# Antibody variants against a GIY-YIG domain protein

The target is a GIY-YIG catalytic domain-containing protein: MTINELTPKPTVKLQFKLVSFKTVPQENGCYILTTFDNTILYIGLATNLNKRFKQHLDNPEKTNPTSEGKAIWFYFTTFDPRNLQKLERTWLNQFSDKHGRLPILNKVNSPIG

The starting antibody Fv, with its heavy (H:) and light (L:) chains each numbered sequentially: VH: QVQLQESGPGLVKPSETLSLTCTVSGFSVDDDNLHWVRQAPGKGLEWLGVIGEEGSWTYNTPFTSRLTISVDTSKNQFSLKLSSVTAADTAVYYCARTEFKAFDHWGQGTLVTVSS VL: EIVLTQSPDFQSVTPKEKVTITCRASQSVDDYLHWYQQKPDQSPKLLIKHASELVSGIPSRFSGSGSGTDFTLTINSLEAEDAATYYCQQGDRLPLTFGQGTKLEIK

The predicted pose of the binder on its target:
Amino acid sequence: MTINELTPKPTVKLQFKLVSFKTVPQENGCYILTTFDNTILYIGLATNLNKRFKQHLDNPEKTNPTSEGKAIWFYFTTFDPRNLQKLERTWLNQFSDKHGRLPILNKVNSPIG
Amino acid sequence: QVQLQESGPGLVKPSETLSLTCTVSGFSVDDDNLHWVRQAPGKGLEWLGVIGEEGSWTYNTPFTSRLTISVDTSKNQFSLKLSSVTAADTAVYYCARTEFKAFDHWGQGTLVTVSS
Amino acid sequence: EIVLTQSPDFQSVTPKEKVTITCRASQSVDDYLHWYQQKPDQSPKLLIKHASELVSGIPSRFSGSGSGTDFTLTINSLEAEDAATYYCQQGDRLPLTFGQGTKLEIK
Repeated sequence: MTINELTPKPTVKLQFKLVSFKTVPQENGCYILTTFDNTILYIGLATNLNKRFKQHLDNPEKTNPTSEGKAIWFYFTTFDPRNLQKLERTWLNQFSDKHGRLPILNKVNSPIG
Repeated sequence: QVQLQESGPGLVKPSETLSLTCTVSGFSVDDDNLHWVRQAPGKGLEWLGVIGEEGSWTYNTPFTSRLTISVDTSKNQFSLKLSSVTAADTAVYYCARTEFKAFDHWGQGTLVTVSS
Repeated sequence: EIVLTQSPDFQSVTPKEKVTITCRASQSVDDYLHWYQQKPDQSPKLLIKHASELVSGIPSRFSGSGSGTDFTLTINSLEAEDAATYYCQQGDRLPLTFGQGTKLEIK
């Protein structure tokens, strides 16, 4: 599944690189990490997109290559904070309806070992 | 104003669990990627693992079966547990924060000795 | 795993001289290569981030260069306080790795 198959589509596309940091707004929104050819690797929400962008770009797990490719694009849309979870779930459901799983980076490892 | 400080026992018996806590100030533990790094006496630096946003974690390959990193947001702390320790786990243990993949802040380090 | 190999392992240097330390990565790390200074019984201190960016508060005699696999830390006009062990670190790939260290002594 690629970014172009989502409804609604994210409204902004940025490189997932340090140079984009200043451009990412400090606003509520939902976002997607994709490969160069727009394969979806991660779908998330944030109350502060700028802070979340920094967190992910600093997180080696999000930037390390996967079997499906490396995160290259950061797509986002600012969104009503009361409906962030609804938009994120809409995108996750569209992905899982097509693939029968979550995006490869949406797996959260438990901190309890 | 950012500070990290390690605490925990300096002596641990072989086969037991090494347990350390890092107390942070000047930022919230759930806002940043937080790491444990160790240094055996007279040796280089070894990355152990990271805990990031929403409790995501990654551990260095030799430690995947023995290492747990966790967060206590109410105390603004994150912790290390390393099970089944041997003398090879004797080291100074550092907690550290990254900014864009560089370790910009480190704790003072705490020596942990594994001995009978 | 990306191996970082530093050269030299040890160097004894006269004050005021120029010192060059190299770090070679086994694979490209782009510019995610950082340099640290560590004095005895102290935690590491970040000097240079992203290959060449001098950290605020670090003396301008320190500089970094390189990209990809070959990186250099330079100390122009060495001072006595620069006696320490220096490490490179890559942040591009998991696991995060450090070079073996370069110990500088002042003669």

All structures and binding changes here are computed predictions, and none has been measured.

1. True or false: relative to the starting design, H:D32N + H:E99Q + L:L94F is predicted to favor binding? False; predicted binding is far worse. Beforehand, H:E99 forms a salt bridge with target K54, L:L94 rests against target P60 and N64, and H:D32 only grazes target Q55. The mutant cannot be placed reliably on the target. Neutralizing the partner of K54 is a plausible cost, but the substitutions cannot be judged separately.

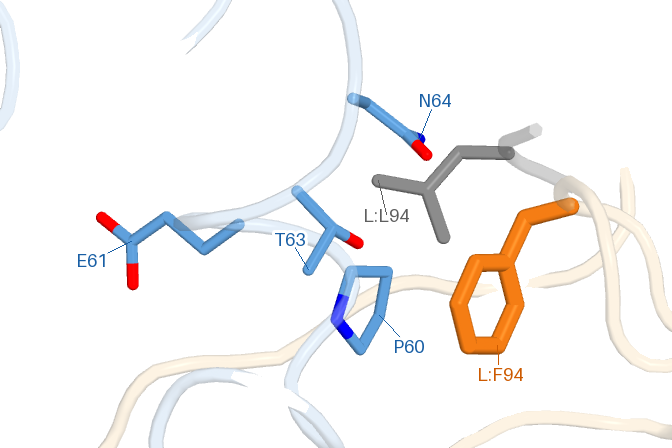
L:L94F beside target P60, E61, T63 and N64, with the old side chain gray, the new one orange and target residues blue. These views use one predicted model apiece and draw its polar contacts as dashes; some don't hold up in repeat predictions, and the text doesn't count them.

2. Is H:N33I likely to strengthen binding? Yes, predicted binding improves, and this mutant becomes the working design. Asparagine hydrogen-bonds to target D58 and the backbone of target Q55. Isoleucine gives up those bonds but still lies against target D58 and N59. Nearby, H:V50 and H:E53 gain packing with target E61 and N59, respectively, and H:E54 bonds to target Y42. The benefit may therefore come from how the neighboring loop settles.

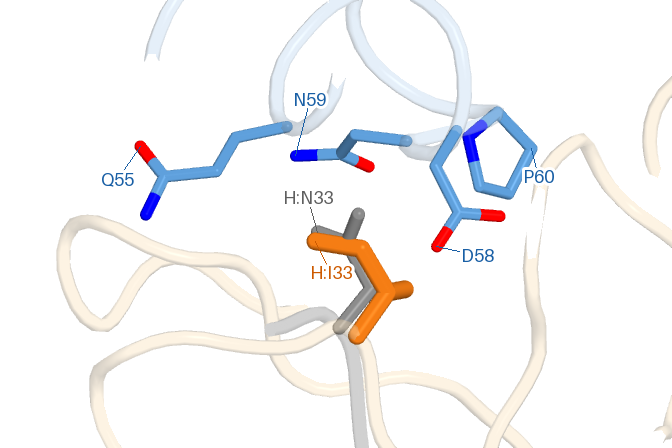
H:N33I with target Q55, D58, N59 and P60.

3. How does predicted affinity change with H:D32Y + H:W57P + L:G91S? It rises, and all three substitutions join the working design. Proline loses the tryptophan's hydrogen bonds to target E61 and N109, the new tyrosine just brushes target K54, and L:91 makes no lasting contact in either form. The backbone of H:D30 gains a bond to target Q55, while H:V50 and H:S56 let go of E61. These contacts do not readily explain the gain.

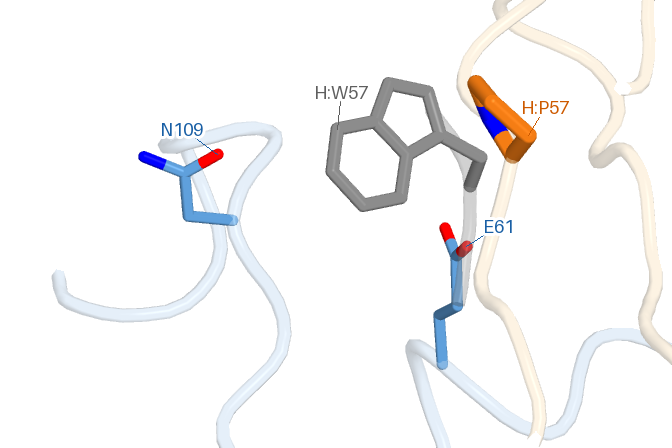
H:W57P with target E61 and N109.

4. True or false: H:T58N + H:F100Y + L:R93Y is expected to improve on the working design? False; predicted binding weakens. H:F100 sits among target L18, F21, K54 and L57, a largely nonpolar patch. In a shifted pose, tyrosine bonds to target N50 but leaves L57. H:58 trades its hydrogen bond to target E61 for one to N64, and L:93 loses its faint contact. The patch may prefer a ring without a hydroxyl, though that substitution is not tested alone.

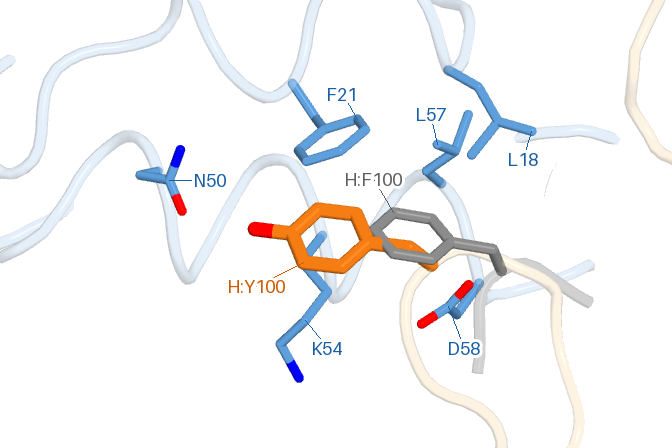
H:F100Y among target L18, F21, N50, K54, L57 and D58.

5. Is H:D31L + H:G52Y + H:E54A likely to tighten binding? No, it is predicted to weaken it greatly, and no dependable complex emerges. In the working design, H:D31 pairs with target K51, while H:E54 pairs with target K62 and bonds to Y42. Leucine and alanine can supply neither charge nor side-chain hydrogen bonds. H:G52 lies just within reach of target N59, where a tyrosine may also lack room.

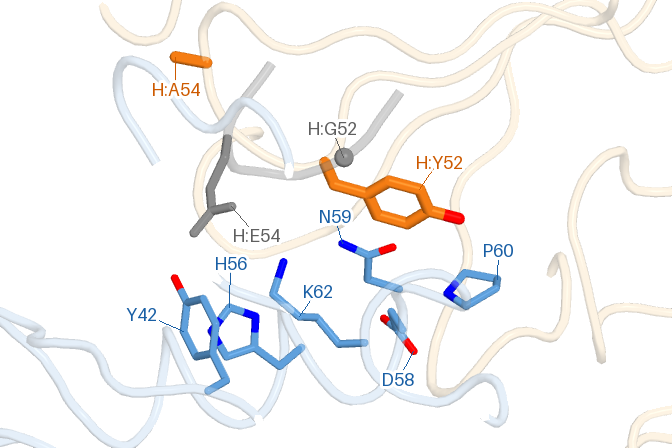
H:G52Y + H:E54A near target Y42, H56, N59 and K62.

6. What happens to predicted affinity with H:I33D + H:H35W + H:S56N? It falls steeply. H:I33 lies against target D58 and N59, while H:H35 and H:S56 lightly touch target P60 and E61, respectively. The mutant's placement is too uncertain for new contacts to be read. An aspartate beside D58 could be repelled, and a bulky tryptophan could crowd P60, but both explanations are inferences.

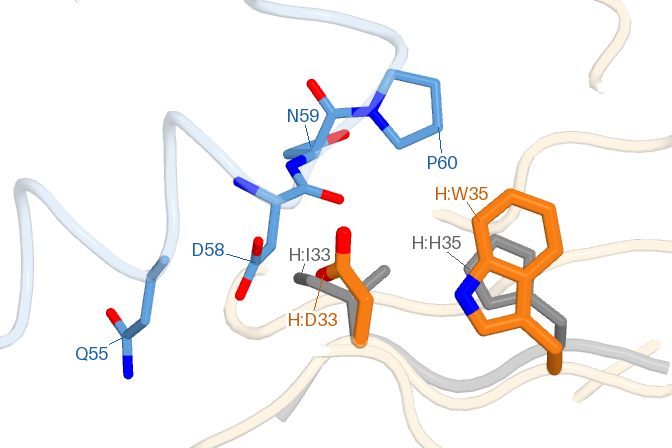
H:I33D + H:H35W with target Q55, D58, N59 and P60.

7. True or false: H:E53D + H:K101R would favor binding in the model? False; it strongly disfavors predicted binding. H:E53 hydrogen-bonds to target H56 and N59 and forms a salt bridge with K62. The shorter aspartate keeps only the N59 bond and sits near the like charge of target E61. Arginine retains most of the lysine's contacts but loses the hydrogen bond to target T63. Preserving charge evidently need not preserve reach or geometry.

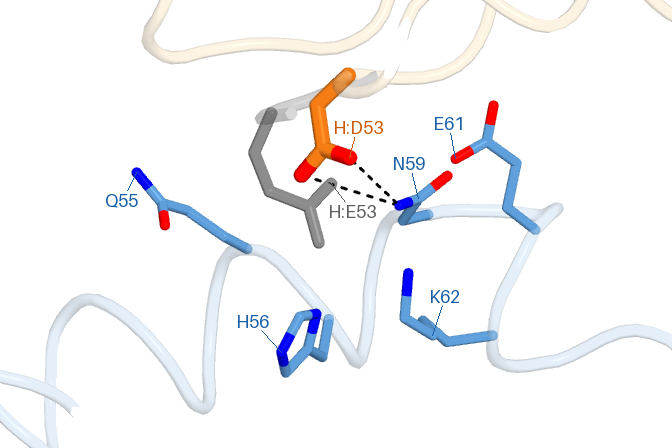
H:E53D with target Q55, H56, N59, E61 and K62.

8. Should we expect stronger binding from H:E54L + H:Y59V? No, computed binding is much weaker. Leucine cannot reproduce the glutamate's hydrogen bond to target Y42 or its salt bridge with target K62, and it finds no stable partner. Its neighbor H:E53 gains a bridge to target R52 but loses its bond to H56. H:59 has no steady contact before or after, so any effect there is probably indirect.

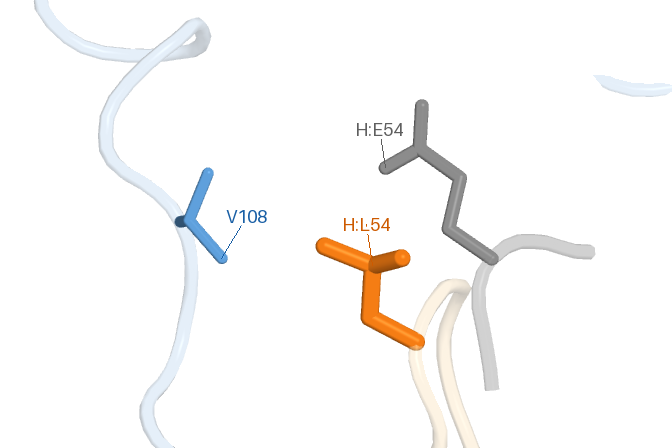
H:E54L near target V108, with the old binder overlaid on the new pose.

9. Where does predicted affinity go with H:K101Q + L:R93Y? It drops sharply. H:K101 lies along target D58 and T63 and hydrogen-bonds to T63. Glutamine keeps the backbone bond to D58 and reaches the backbone of target L57, but gives up that packing and the T63 bond. H:T98 also loses its bond to D58, and H:F100 leaves L57. The new contact between L:Y93 and target P65 apparently cannot offset these losses.

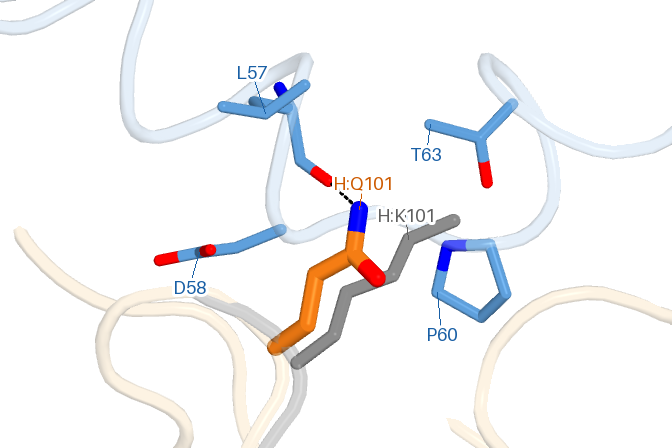
H:K101Q with target L57, D58, P60 and T63.

10. True or false: relative to the working design, H:I33N + H:K101R is predicted to favor binding? True, and both substitutions are carried forward. The restored asparagine exchanges packing for hydrogen bonds to target Q55 and D58. Arginine keeps the bond to target T63, adds bonds to the backbone of target L57 and D58, and leans on P60. The pose shifts, and H:Y32 now bonds to target K54 and Q55. Since isoleucine wins in mutant 2 and arginine is part of the losing mutant 7, their value probably depends on their neighbors.

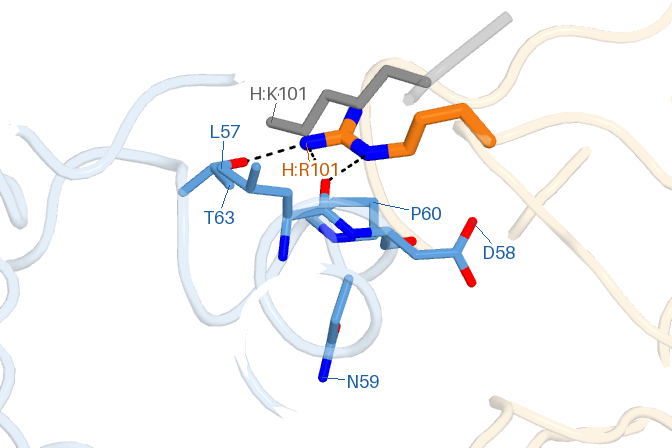
H:K101R with target L57, D58, N59, P60 and T63.

11. Is H:E53K likely to strengthen binding? No, predicted binding is far weaker. The glutamate now nestles against target Y42, R52 and H56, bonding to Y42 and pairing with K62. Lysine retains only the packing against R52, and H:Y32 loses its hydrogen bonds too. This single substitution suggests that a positive charge is poorly suited to a site bordered by target R52 and K62.

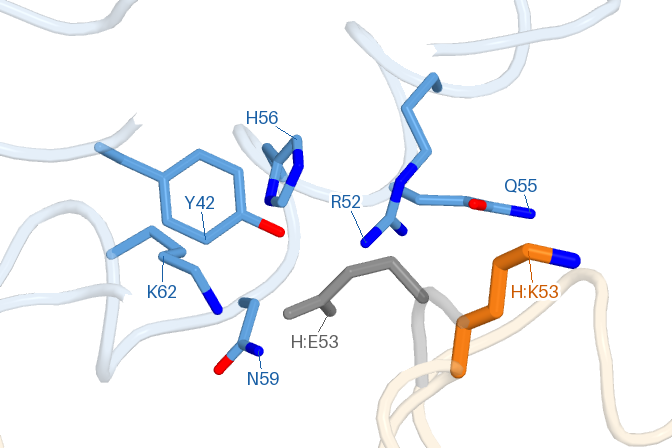
H:E53K among target Y42, R52, H56 and K62.

12. How does predicted affinity respond to H:D31W + H:Y32E + H:N33S? It falls a long way. Tryptophan spreads over target N48, K51 and R52 but forfeits the salt bridge to K51. H:E32 pairs with target K54 at the price of approaching the negative target D58. Serine keeps a bond to D58 but not to target Q55. Extra surface and a new charge pair seem a poor exchange for this loop's polar network.

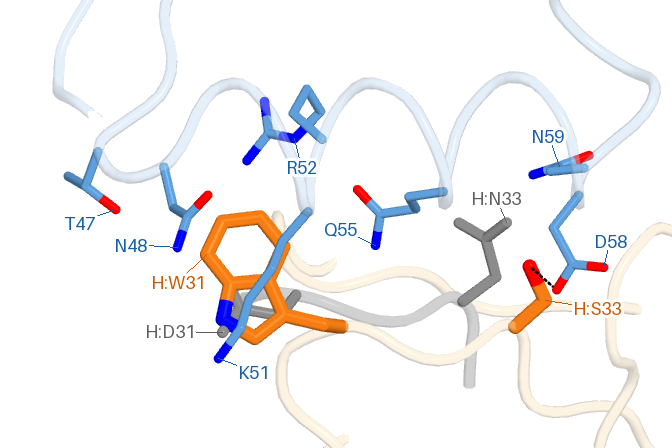
H:D31W + H:N33S with target N48, K51, R52, Q55 and D58.

13. True or false: H:D31S + H:E53H is expected to help binding? False; predicted binding declines. Serine loses the salt bridge with target K51 and only skims the surface. Histidine preserves the bond to target Y42 and the packing against R52, but not the bridge to K62. H:E54 takes over that bridge, which may cushion the removal of two acids from a basic stretch of the target.

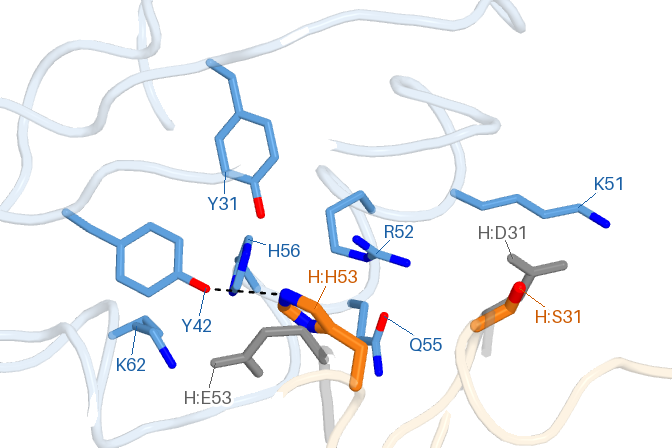
H:D31S + H:E53H with target Y42, K51, R52, Q55 and K62.

14. Is H:E53F + H:P57E likely to make binding stronger? No, the predicted effect is about neutral, and the working design stays. Phenylalanine gives up the glutamate's polar bonds and lies against target R52, Q55 and H56, while H:E54 picks up target K62 in a shifted pose. H:57 loses its backbone bond to target K107. Aromatic packing, with a neighboring acid supplying the charge, may stand in for H:E53, at least alongside H:P57E.

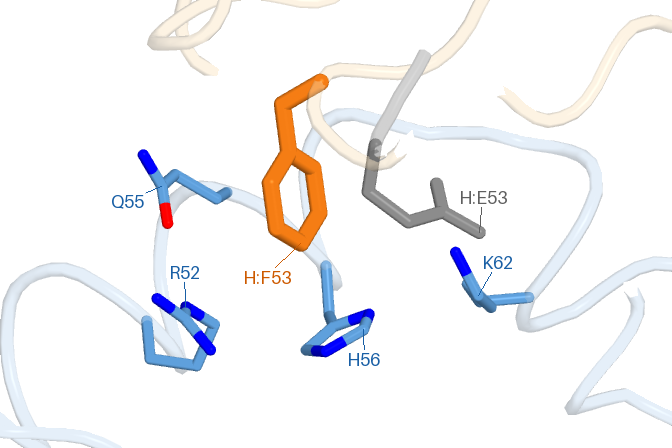
H:E53F with target R52, Q55, H56 and K62, the old binder overlaid on the new pose.

15. What change in predicted affinity follows from H:N33R + H:G52K? It plunges, and the mutant has no trustworthy placement. H:N33 fits closely against target Q55 and D58 through hydrogen bonds, and H:G52 just reaches Q55. Two long, positive side chains may overfill this space or repel each other, even with the acidic D58 close by.

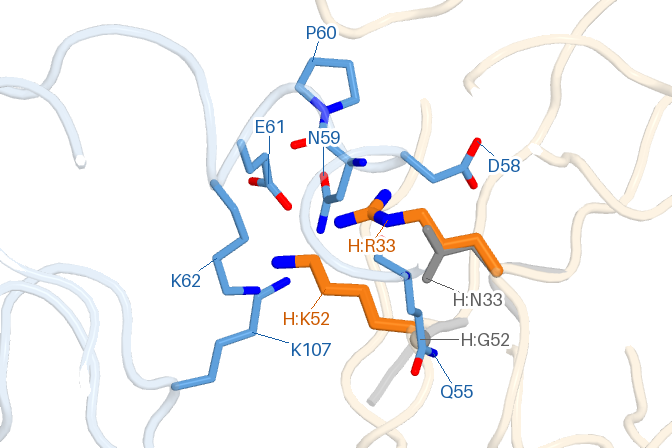
H:N33R + H:G52K, laid onto the earlier design's pose, near target Q55, D58, N59 and K62.

16. True or false: H:T98N would favor binding in the model? False; predicted binding is weaker. Threonine hydrogen-bonds to target D58, whereas asparagine hardly meets it. The bonds from H:N33 to D58 and from H:Y32 to target K54 disappear as well. Both side chains are polar, so the exact placement of the threonine hydroxyl is probably what matters.

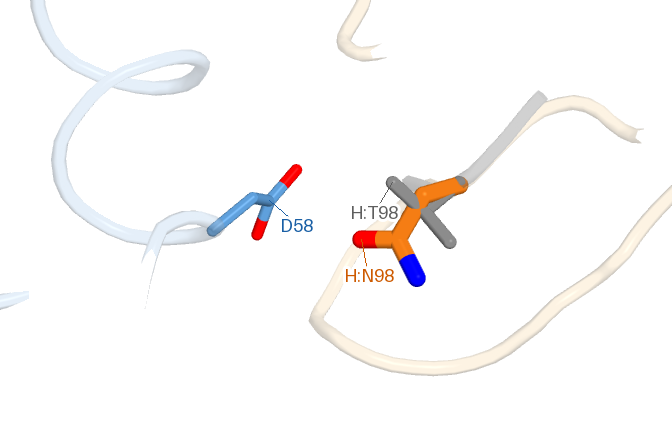
H:T98N with target D58.

The best design overall is mutant 10, predicted to bind far better than the start and modelled with a confident interface. It carries H:D32Y + H:W57P + H:K101R + L:G91S, with H:33 back at its original asparagine.

Its sequence is: VH: QVQLQESGPGLVKPSETLSLTCTVSGFSVDDYNLHWVRQAPGKGLEWLGVIGEEGSPTYNTPFTSRLTISVDTSKNQFSLKLSSVTAADTAVYYCARTEFRAFDHWGQGTLVTVSS VL: EIVLTQSPDFQSVTPKEKVTITCRASQSVDDYLHWYQQKPDQSPKLLIKHASELVSGIPSRFSGSGSGTDFTLTINSLEAEDAATYYCQQSDRLPLTFGQGTKLEIK

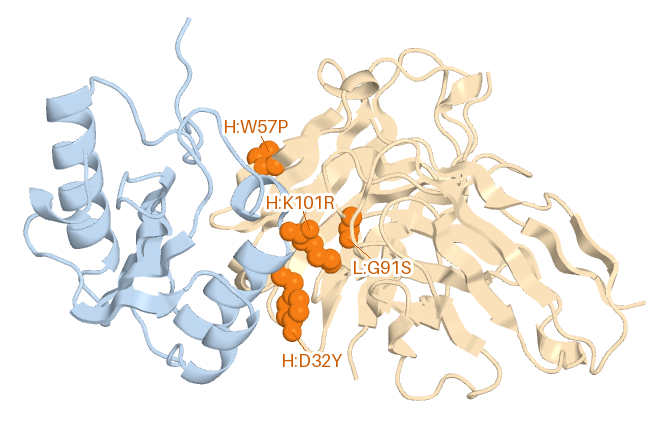
The whole final complex, with the target pale blue, the binder pale orange and side chains that differ from the start as orange spheres.

What, then, does this target want from a binder? The predictions favor precise hydrogen bonding around target D58, supplied by H:N33, H:T98 and the backbones of H:F100 and H:R101. They favor threonine at H:98 and a long, positive side chain at H:101 that can also reach target T63. At H:33, either asparagine or isoleucine can serve, depending on the surroundings. Nonpolar packing comes from H:F100 against target L18 and from L:L94 against target P60.

Around that center, the favored designs meet the target's lysines with acids: H:D31 for K51, H:E99 for K54, and a glutamate at H:53 or H:54 for K62. H:Y32 adds packing and a hydrogen bond at K54.

The clearest things to avoid, each tested alone, are lysine at H:53 and asparagine at H:98. With less certainty, because the substitutions come in groups, the predictions also disfavor bulky replacements for H:G52, charged residues at H:33, glutamine at H:101, and leaving the target's lysines without acidic partners.